Nanobody design against a Streptomyces DNA ligase family protein

A tryptophan on a target loop was the landmark of this site, with several side chains of the starting nanobody gathered around it. Nearby lay a strand bearing histidine, leucine and valine, a short helical stretch and a pair of acidic residues. The target was an ATP-dependent DNA ligase family profile domain-containing protein from Streptomyces, and the binder was a nanobody (VHH) of 116 residues.

Target sequence: MSHETPRSLEKDGFRAQLARYADGRVQLRSRKGTDMTPSFPGIRDAALGHLPDDTTFLDGELVVWEAGRLAFERLQQRLARRGASATAGAQTWPAHLVTGVRAGS

Starting nanobody: QVQLVESGGGLVQPGGRLRLSCAASGFPVYLNFIQWYRQSPGTERELVAAILGLGGNTDYGDSVKGRFTISRDNAKTTVYLEMNSLKPEDTATYYCSAYIRSRNYWGRGTQVTVSS

Modelled complex:
């Protein structure tokens, strides 16, 4: 039997790309193309409030900060949430996109 | 390359104030987590304050809430720690840190000494 005792996940977050378009659309996608935007209304709001209208793409890492550390388990829980549940999750465990460089289009 | 240079440390009396600066280069400050940590000899580094990403949300260690304020000036690519009502227990080396692409980067630190 193959059992893999889960290693303690050493991940801090998910790789993600944020697209902001001039018409006000914001899209957050995983590396594999999954649309994560519905789960992260706080990211959408921060992008609309703080990025230039013509910013095309940011490549980064999606993380949750809790009590002085990155909490990957909370981030995983956020992905399952949509609608009012996503909004409640955003208030309890705010998520952030952390970037080092601008991604190409 | 990522660089973080702390300054503004010094000797101050209890109840005094200091302002630390972290001059950052090599990354977009407003898009990353910037943190202040501190460490006294024989102890582990402890989080003092953090300013988080695009929204600029802040977080503080329990021992400094209400006394310390983190802020940033994106035009100068600098993060500040305003320290008020300083206590002897605040004596430590203060480090600026940035979380970028799953890695933490550290400055060299600046010494703060609170003593009568």
């Amino acid at each position: 039997m193959s059992h893999e005792t889960p290693r303690s996940l050493e991940k801090d977050g998910f790789r993600a790309q944020l697209a902001r378009y001039a018409d006000g659309r914001v899209q957050l996608r995983s590396r594999k193309g999954t649309d994560m935007t519905p789960s992260f209304p706080g990211i959408r709001d921060a992008a609309l409030g703080h990025l230039p209208d013509d910013t095309t793409f940011l490549d980064g890492e999606l993380v949750v900060w809790e009590a002085g550390r990155l909490a990957f388990e909370r981030l995983q829980q956020r992905l399952a949430r949509r609608g009012a549940s996503a909004t409640a999750g955003a208030q309890t465990w705010p998520a952030h996109l952390v970037t080092g460089v601008r991604a190409g289009s | 390359q990522v660089q973080l240079v702390e300054s503004g440390g010094g000797l101050v009396q209890p109840g005094g104030r200091l302002r630390l600066s972290c001059a950052a280069s090599g990354f977009p400050v407003y898009l990353n987590f910037i943190q202040w940590y501190r460490q006294s000899p024989g102890t582990e580094r402890e989080l003092v304050a953090a300013i988080l990403g695009l929204g600029g949300n802040t977080d503080y260690g329990d021992s400094v809430k209400g006394r310390f304020t983190i802020s940033r000036d994106n035009a100068k690519t600098t993060v500040y720690l305003e320290m008020n009502s300083l206590k002897p227990e605040d004596t430590a080396t203060y480090y600026c840190s940035a979380y970028i692409r799953s890695r933490n980067y550290w400055g060299r630190g600046t010494q703060v000494t609170v003593s009568s």

Every structure and every effect on binding described here was computed, and none was measured. Numbering runs sequentially along each chain and follows no antibody scheme. Mutations are always in the binder, and each variant was compared with the parent sequence, meaning the best design up to that point.

The first variant combined L31→F in CDR1, L52→E in CDR2 and S102→Y in CDR3. L31 had rested against target L58 and T99, L52 against target W65 and H96, and S102 had hydrogen-bonded to target E61. With these mutations, the binder was expected to bind far less tightly. No reliable placement emerged, and the starting sequence remained the parent. A carboxylate beside the tryptophan may have been costly, although either new aromatic ring could also have crowded the interface.

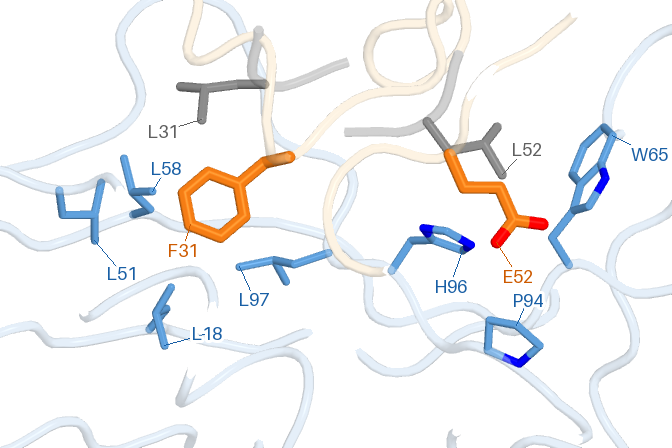
L31→F and L52→E near target L58, W65 and H96, with old side chains in gray, new ones in orange and target residues in blue. The close-ups each come from a single predicted structure, whose polar contacts are dashed; only those that persist from model to model count as bonds in the text.

Next came N32→R and F33→L in CDR1, with I100→V in CDR3. N32 had contacted target V98 and hydrogen-bonded to the backbone of T99. F33 had spread across target V63, W65, L70, H96 and V98, while I100 only grazed target G100. Our model suggested that this set enhanced recognition of the target, and it became the parent sequence. The pose shifted: L33 kept target W65, L70 and V98, V100 settled against target G100, and R32 just reached target T99. Binder L54 also gained a backbone hydrogen bond to target L97. Smaller hydrophobic side chains may have let the loops seat better, but no single mutation could be credited.

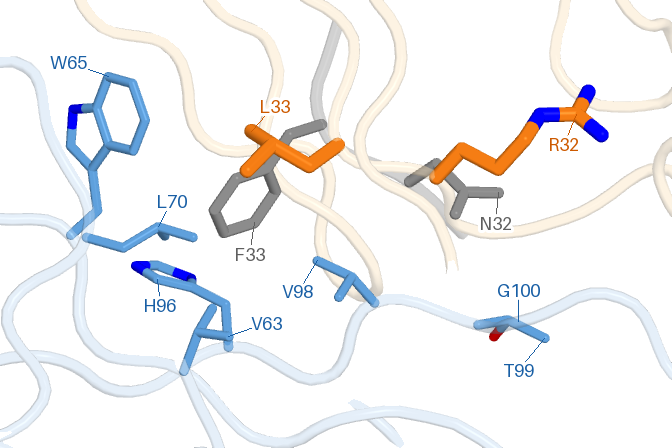
F33→L and N32→R with target V63, W65, L70, H96, V98 and T99.

F27→W in CDR1 was paired with G53→L in CDR2. F27 had leaned on target V101, and G53 had lightly brushed target L97 and V98. Introduced into this binder, the pair was a major setback for predicted binding and was dropped. The model could not position the variant with confidence. Both mutations added bulk, and a glycine so close to the target strand may have had no room for a side chain.

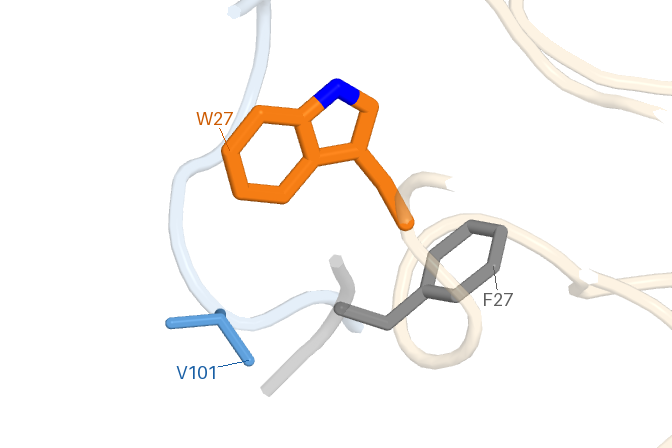
F27→W beside target V101.

Another variant carried G53→S with the CDR3 mutations R101→K and S102→L. G53 lay by the target strand, R101 formed a salt bridge with target D59 while sitting near the like charge of target R15, and S102 hydrogen-bonded to target E61. The binder was predicted to bind much more weakly, so the parent stood. There was no dependable complex to inspect. Leucine could not replace the serine hydroxyl beside an acid, and even a small side chain at 53 may have been unwelcome.

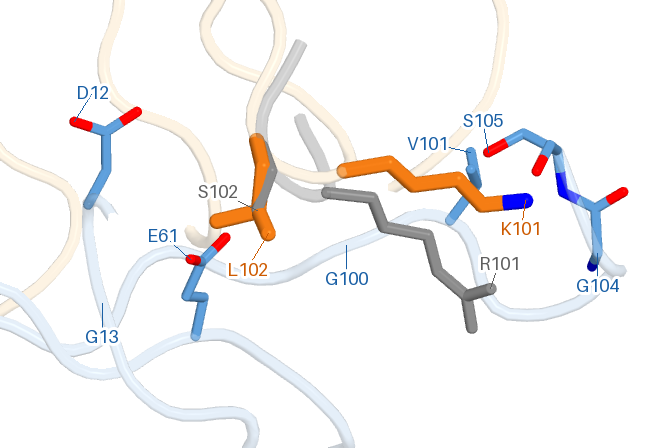
R101→K and S102→L overlaid on the parent's pose, near target D12, E61 and G100.

R101→K was then combined with A50→L in CDR2, where the alanine had touched target W65 and the arginine had paired with target D59. The model suggested that these mutations hindered recognition, and they were not kept. In a shifted pose, L50 still met target W65, while K101 lay against target R102 and A103 and made a backbone hydrogen bond with G100. Binder L33, however, lost target W65, L70 and V98. The larger residue at 50 may have pushed its neighbor off this hydrophobic patch, though the lost salt bridge could also have mattered.

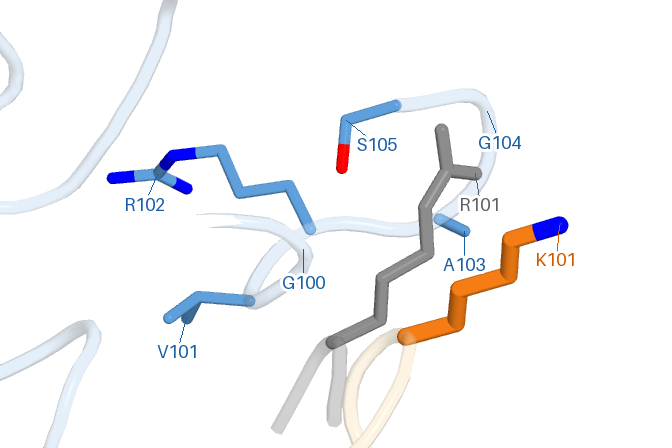
R101→K with target G100, R102 and A103, the parent overlaid on the variant's pose.

G55→A in CDR2 came with S102→G in CDR3. G55 had skimmed A46 and H50 on the target helix, and S102 had bonded to target E61 through both side chain and backbone. Together they were an improvement for predicted binding, and this variant became the parent. A55 now rested on target H50, while G102 made only glancing contact with target D12 and E61. Target V98 traded its contact with binder L33 for one with L52. The added methyl may have filled a small gap, and glycine may have freed CDR3 to adjust. The serine's bonds to target E61 appeared dispensable.

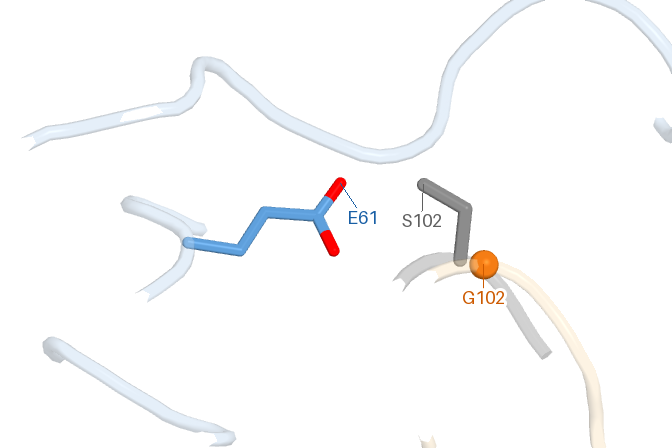
S102→G beside target E61.

R32→Y, Y99→F and R101→Q were tried together. R32 had lain against target T99, which R101 only brushed. Binder Y99 had hydrogen-bonded to target D12 and E61 and contacted L70, V98 and T99. With these changes, binding was expected to be far weaker, and the parent was retained. The variant found no convincing pose. It had lost two positive charges and a hydroxyl and gained a ring in CDR1, and these effects could not be separated.

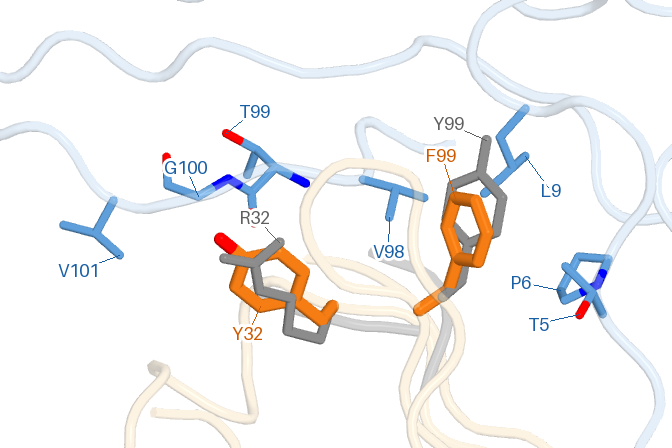
Y99→F and R32→Y near target L9, V98, T99 and G100.

L33→V and L52→A shortened two leucines. L33 had touched target W65 and L70, and L52 had spanned target W65, H96 and V98. Our model suggested that the pair severely hindered recognition, and it was discarded. No trustworthy structure resulted. Trimming both side chains probably left the tryptophan poorly covered.

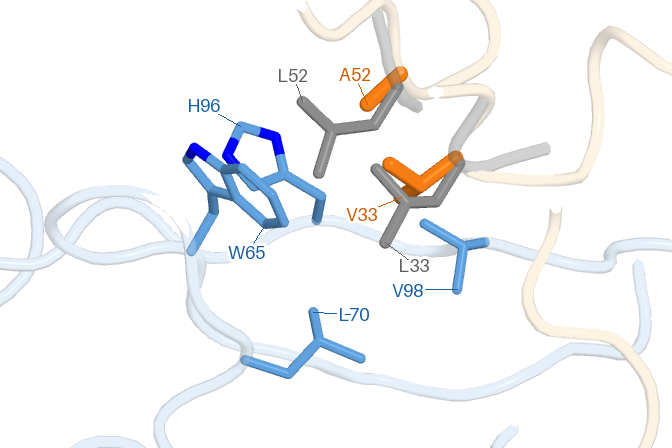
L33→V and L52→A overlaid on the parent's pose, with target W65, L70, H96 and V98.

The next variant joined L31→H, A50→G and G53→F. L31 had contacted target L58, A50 had contacted target W65, and G53 had lain just within reach of target H96, L97 and V98. This combination was a large setback in the predictions and was not carried forward. Its placement was uncertain. A phenyl ring at 53 plausibly collided with the strand, in keeping with the earlier variants that replaced this glycine, while the other mutations gave up nonpolar contact.

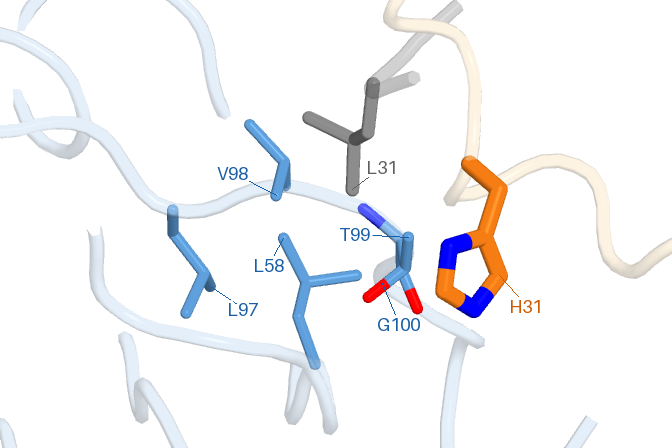
L31→H overlaid on the parent's pose, near target L58, L97, V98 and T99.

L33→V returned, this time with Y99→D. L33 had sat against target W65 and L70, and Y99 had reached both the acidic pair and the hydrophobic residues beside it. The binder was expected to bind far less tightly, leaving the parent unchanged. The model settled on no clear binding mode. Aspartate removed a ring and would have put negative charge near target D12 and E61, although the shortened residue at 33 may have shared the blame.

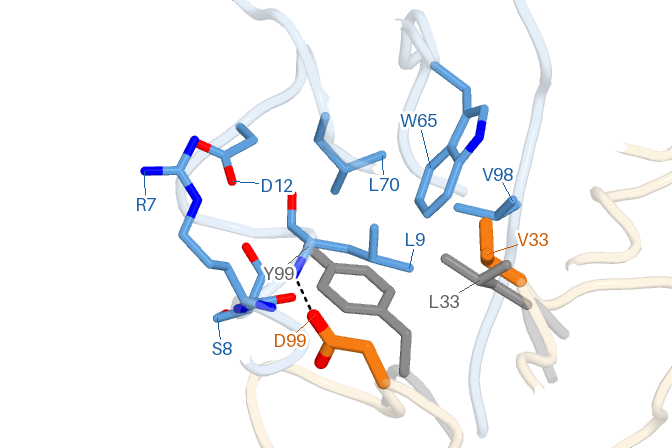
Y99→D and L33→V near target D12, W65, L70 and V98.

Y99→F was then paired with N104→Q, also in CDR3. The tyrosine had bonded to target D12 and E61 and touched L70, V98 and T99, whereas N104 had no consistent partner. The model suggested that this pair enhanced recognition, and it became the parent sequence. F99 lay against target L70 and V101, and Q104 reached target T5. Without its hydroxyl, the ring seemed to favor a nonpolar setting, and the longer amide may have added a foothold. The earlier loss with Y99→F therefore more likely arose from R32→Y or R101→Q.

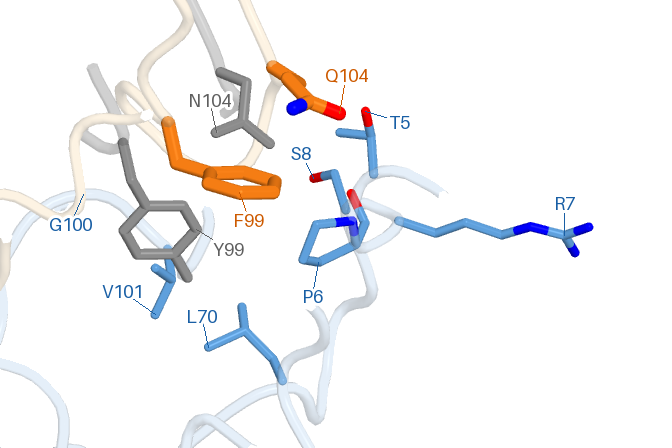
Y99→F and N104→Q with target T5, L70 and V101.

R32→E was combined with G102→I. R32 had hydrogen-bonded to target T99, and the backbone of G102 had bonded to target G100 and R102. Introduced into this binder, they were a severe setback for modelled binding and were set aside. The pose moved, with E32 touching target V98 and T99, and I102 lying against target L9, E10, D12 and E61. The backbone bonds at 102 disappeared, and binder L31, L33 and L52 each lost a contact. A branched hydrophobe among acidic residues was probably a poor exchange, and the charge reversal at 32 may have added to the cost.

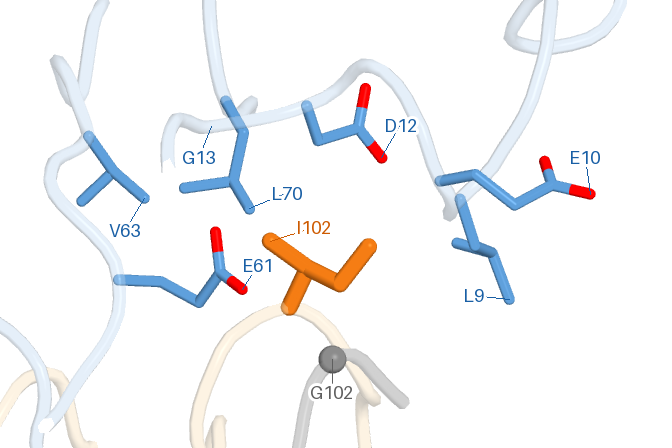
G102→I with target L9, E10, D12 and E61, the parent overlaid on the variant's pose.

L52→G, F99→L and G102→S followed. L52 had covered target W65, H96 and V98, F99 had met target L70 and V101, and G102 had bonded to the target backbone. Binding was predicted to be much weaker, and the parent stayed. The complex could not be modelled reliably. Serine at 102 had been compatible with earlier parents, so the loss of hydrophobic bulk at 52 or 99 seemed the likelier cause.

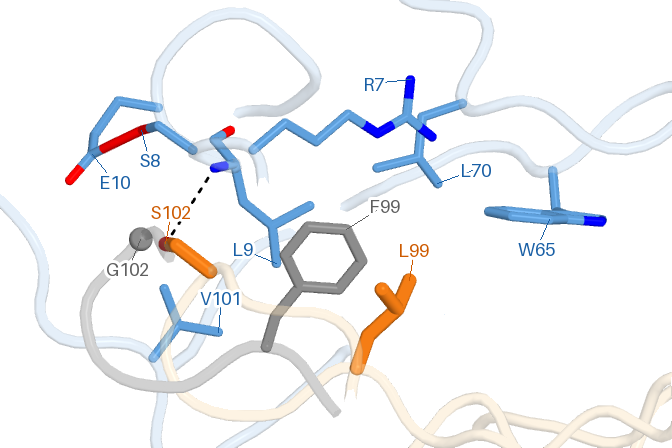
G102→S and F99→L near target L9, L70 and V101.

L54→K in CDR2 accompanied R101→K. L54 had nestled among target A46, A47, H50 and L51, and R101 had made a backbone hydrogen bond with target G100. Our model suggested that the two lysines greatly hindered recognition, and neither was kept. No credible pose remained. Burying a charge against the largely nonpolar helix was a plausible cause, although every variant containing R101→K had fared worse than its parent.

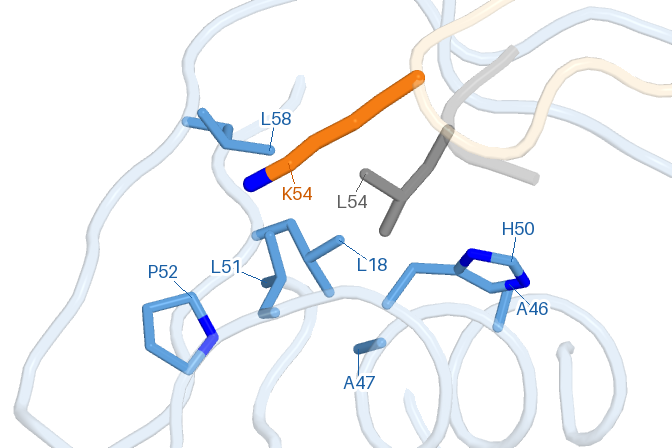
L54→K overlaid on the parent's pose, with target A46, A47, H50 and L51.

A55→V and F99→W enlarged two contact residues. A55 had touched target H50, and F99 had touched target L70 and V101. The pair was a large setback for predicted binding and was dropped. V55 reached target A46 as well as H50, but binder L54 lost that histidine. W99 kept target V101 without L70, and binder L52 lost target V98. Despite new backbone hydrogen bonds elsewhere, the extra bulk may have loosened the existing hydrophobic fit.

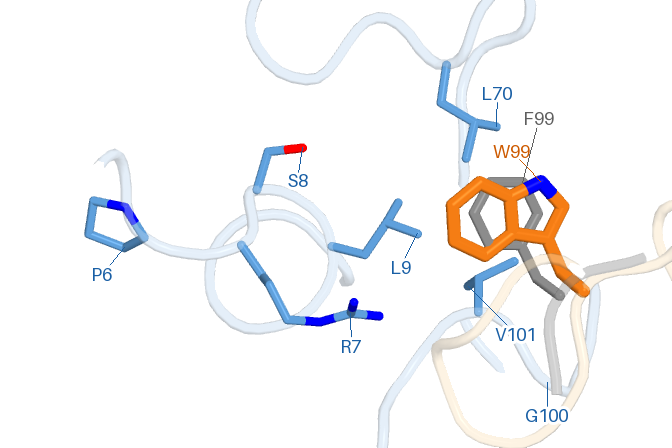
F99→W near target L70, G100 and V101.

D59→L in CDR2 was tried with R101→Y. Binder D59 had both hydrogen-bonded to and rested against target W65, while R101 had bonded through its backbone to target G100. With these mutations, the binder was expected to bind far less tightly, so the parent held. The model offered no secure placement. Leucine could not accept a hydrogen bond from the tryptophan's indole NH, which may explain the loss, but the tyrosine's part was unresolved.

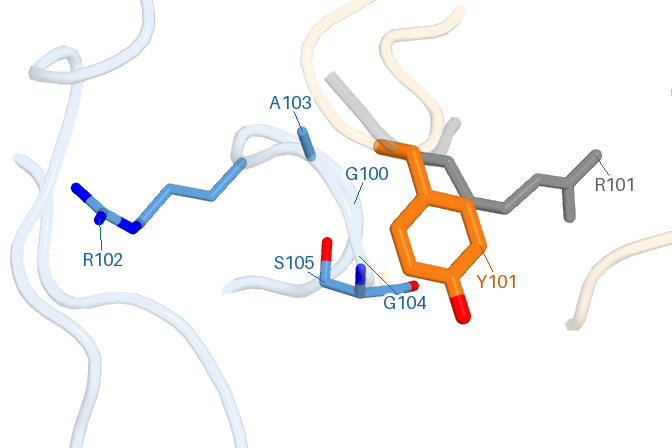
R101→Y overlaid on the parent's pose, near target G100, R102 and A103.

L31→N was paired with Q104→Y. L31 had lain against target V98 and T99, and Q104 against target T5. The model suggested that this variant strongly hindered recognition, and it was not adopted. N31 hydrogen-bonded to the backbone at target L97 and T99, Y104 only grazed target L70, and binder G102 lost its bond to target R102. The new polar bonds apparently did not repay the lost contacts, although these changes only partly explained so large a drop.

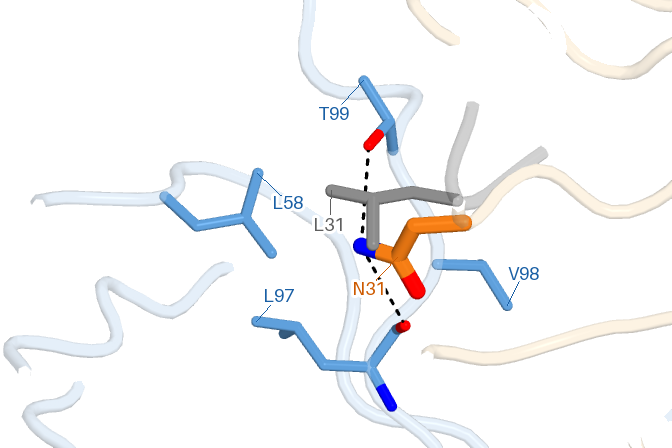
L31→N with target L58, L97, V98 and T99.

The best design overall was thus the parent established by Y99→F and N104→Q, which also carried N32→R, F33→L, G55→A, I100→V and S102→G. Its predicted binding was far better than that of the starting nanobody, and its interface was modelled with confidence.

Final sequence: QVQLVESGGGLVQPGGRLRLSCAASGFPVYLRLIQWYRQSPGTERELVAAILGLAGNTDYGDSVKGRFTISRDNAKTTVYLEMNSLKPEDTATYYCSAFVRGRQYWGRGTQVTVSS

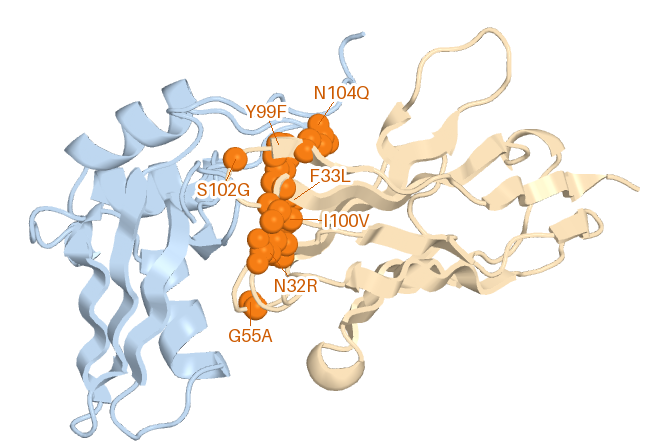
The whole final complex, with the target in pale blue, the binder in pale orange and side chains that differ from the start as orange spheres.

The predictions favored a close, mostly nonpolar fit around target W65, supplied by leucines at binder positions 33 and 52 and a small alanine at 50. Binder Q35 and framework L47 added contact, and D59 provided a hydrogen bond. On the target helix, they favored leucine at 54 and alanine at 55. Along the target strand and the loop after it, they favored L31, R32 and a glycine at 53, with binder N57 bonding to target H96. In CDR3, the preferred arrangement had F99 against target L70 and V101, the backbone of V100, R101 and G102 bonded to target G100, and Q104 reaching target T5. Hydrogen bonds to target D12 and E61 were not required.

The predictions disfavored variants that put charge at 52 or 54, shortened the leucines around the tryptophan, replaced L31, G53 or R101, added bulk at 50 or 102, went beyond alanine at 55, or put aspartate, leucine or tryptophan at 99. Because every variant changed several residues at once, these preferences were inferred from combinations and remained uncertain for any single position.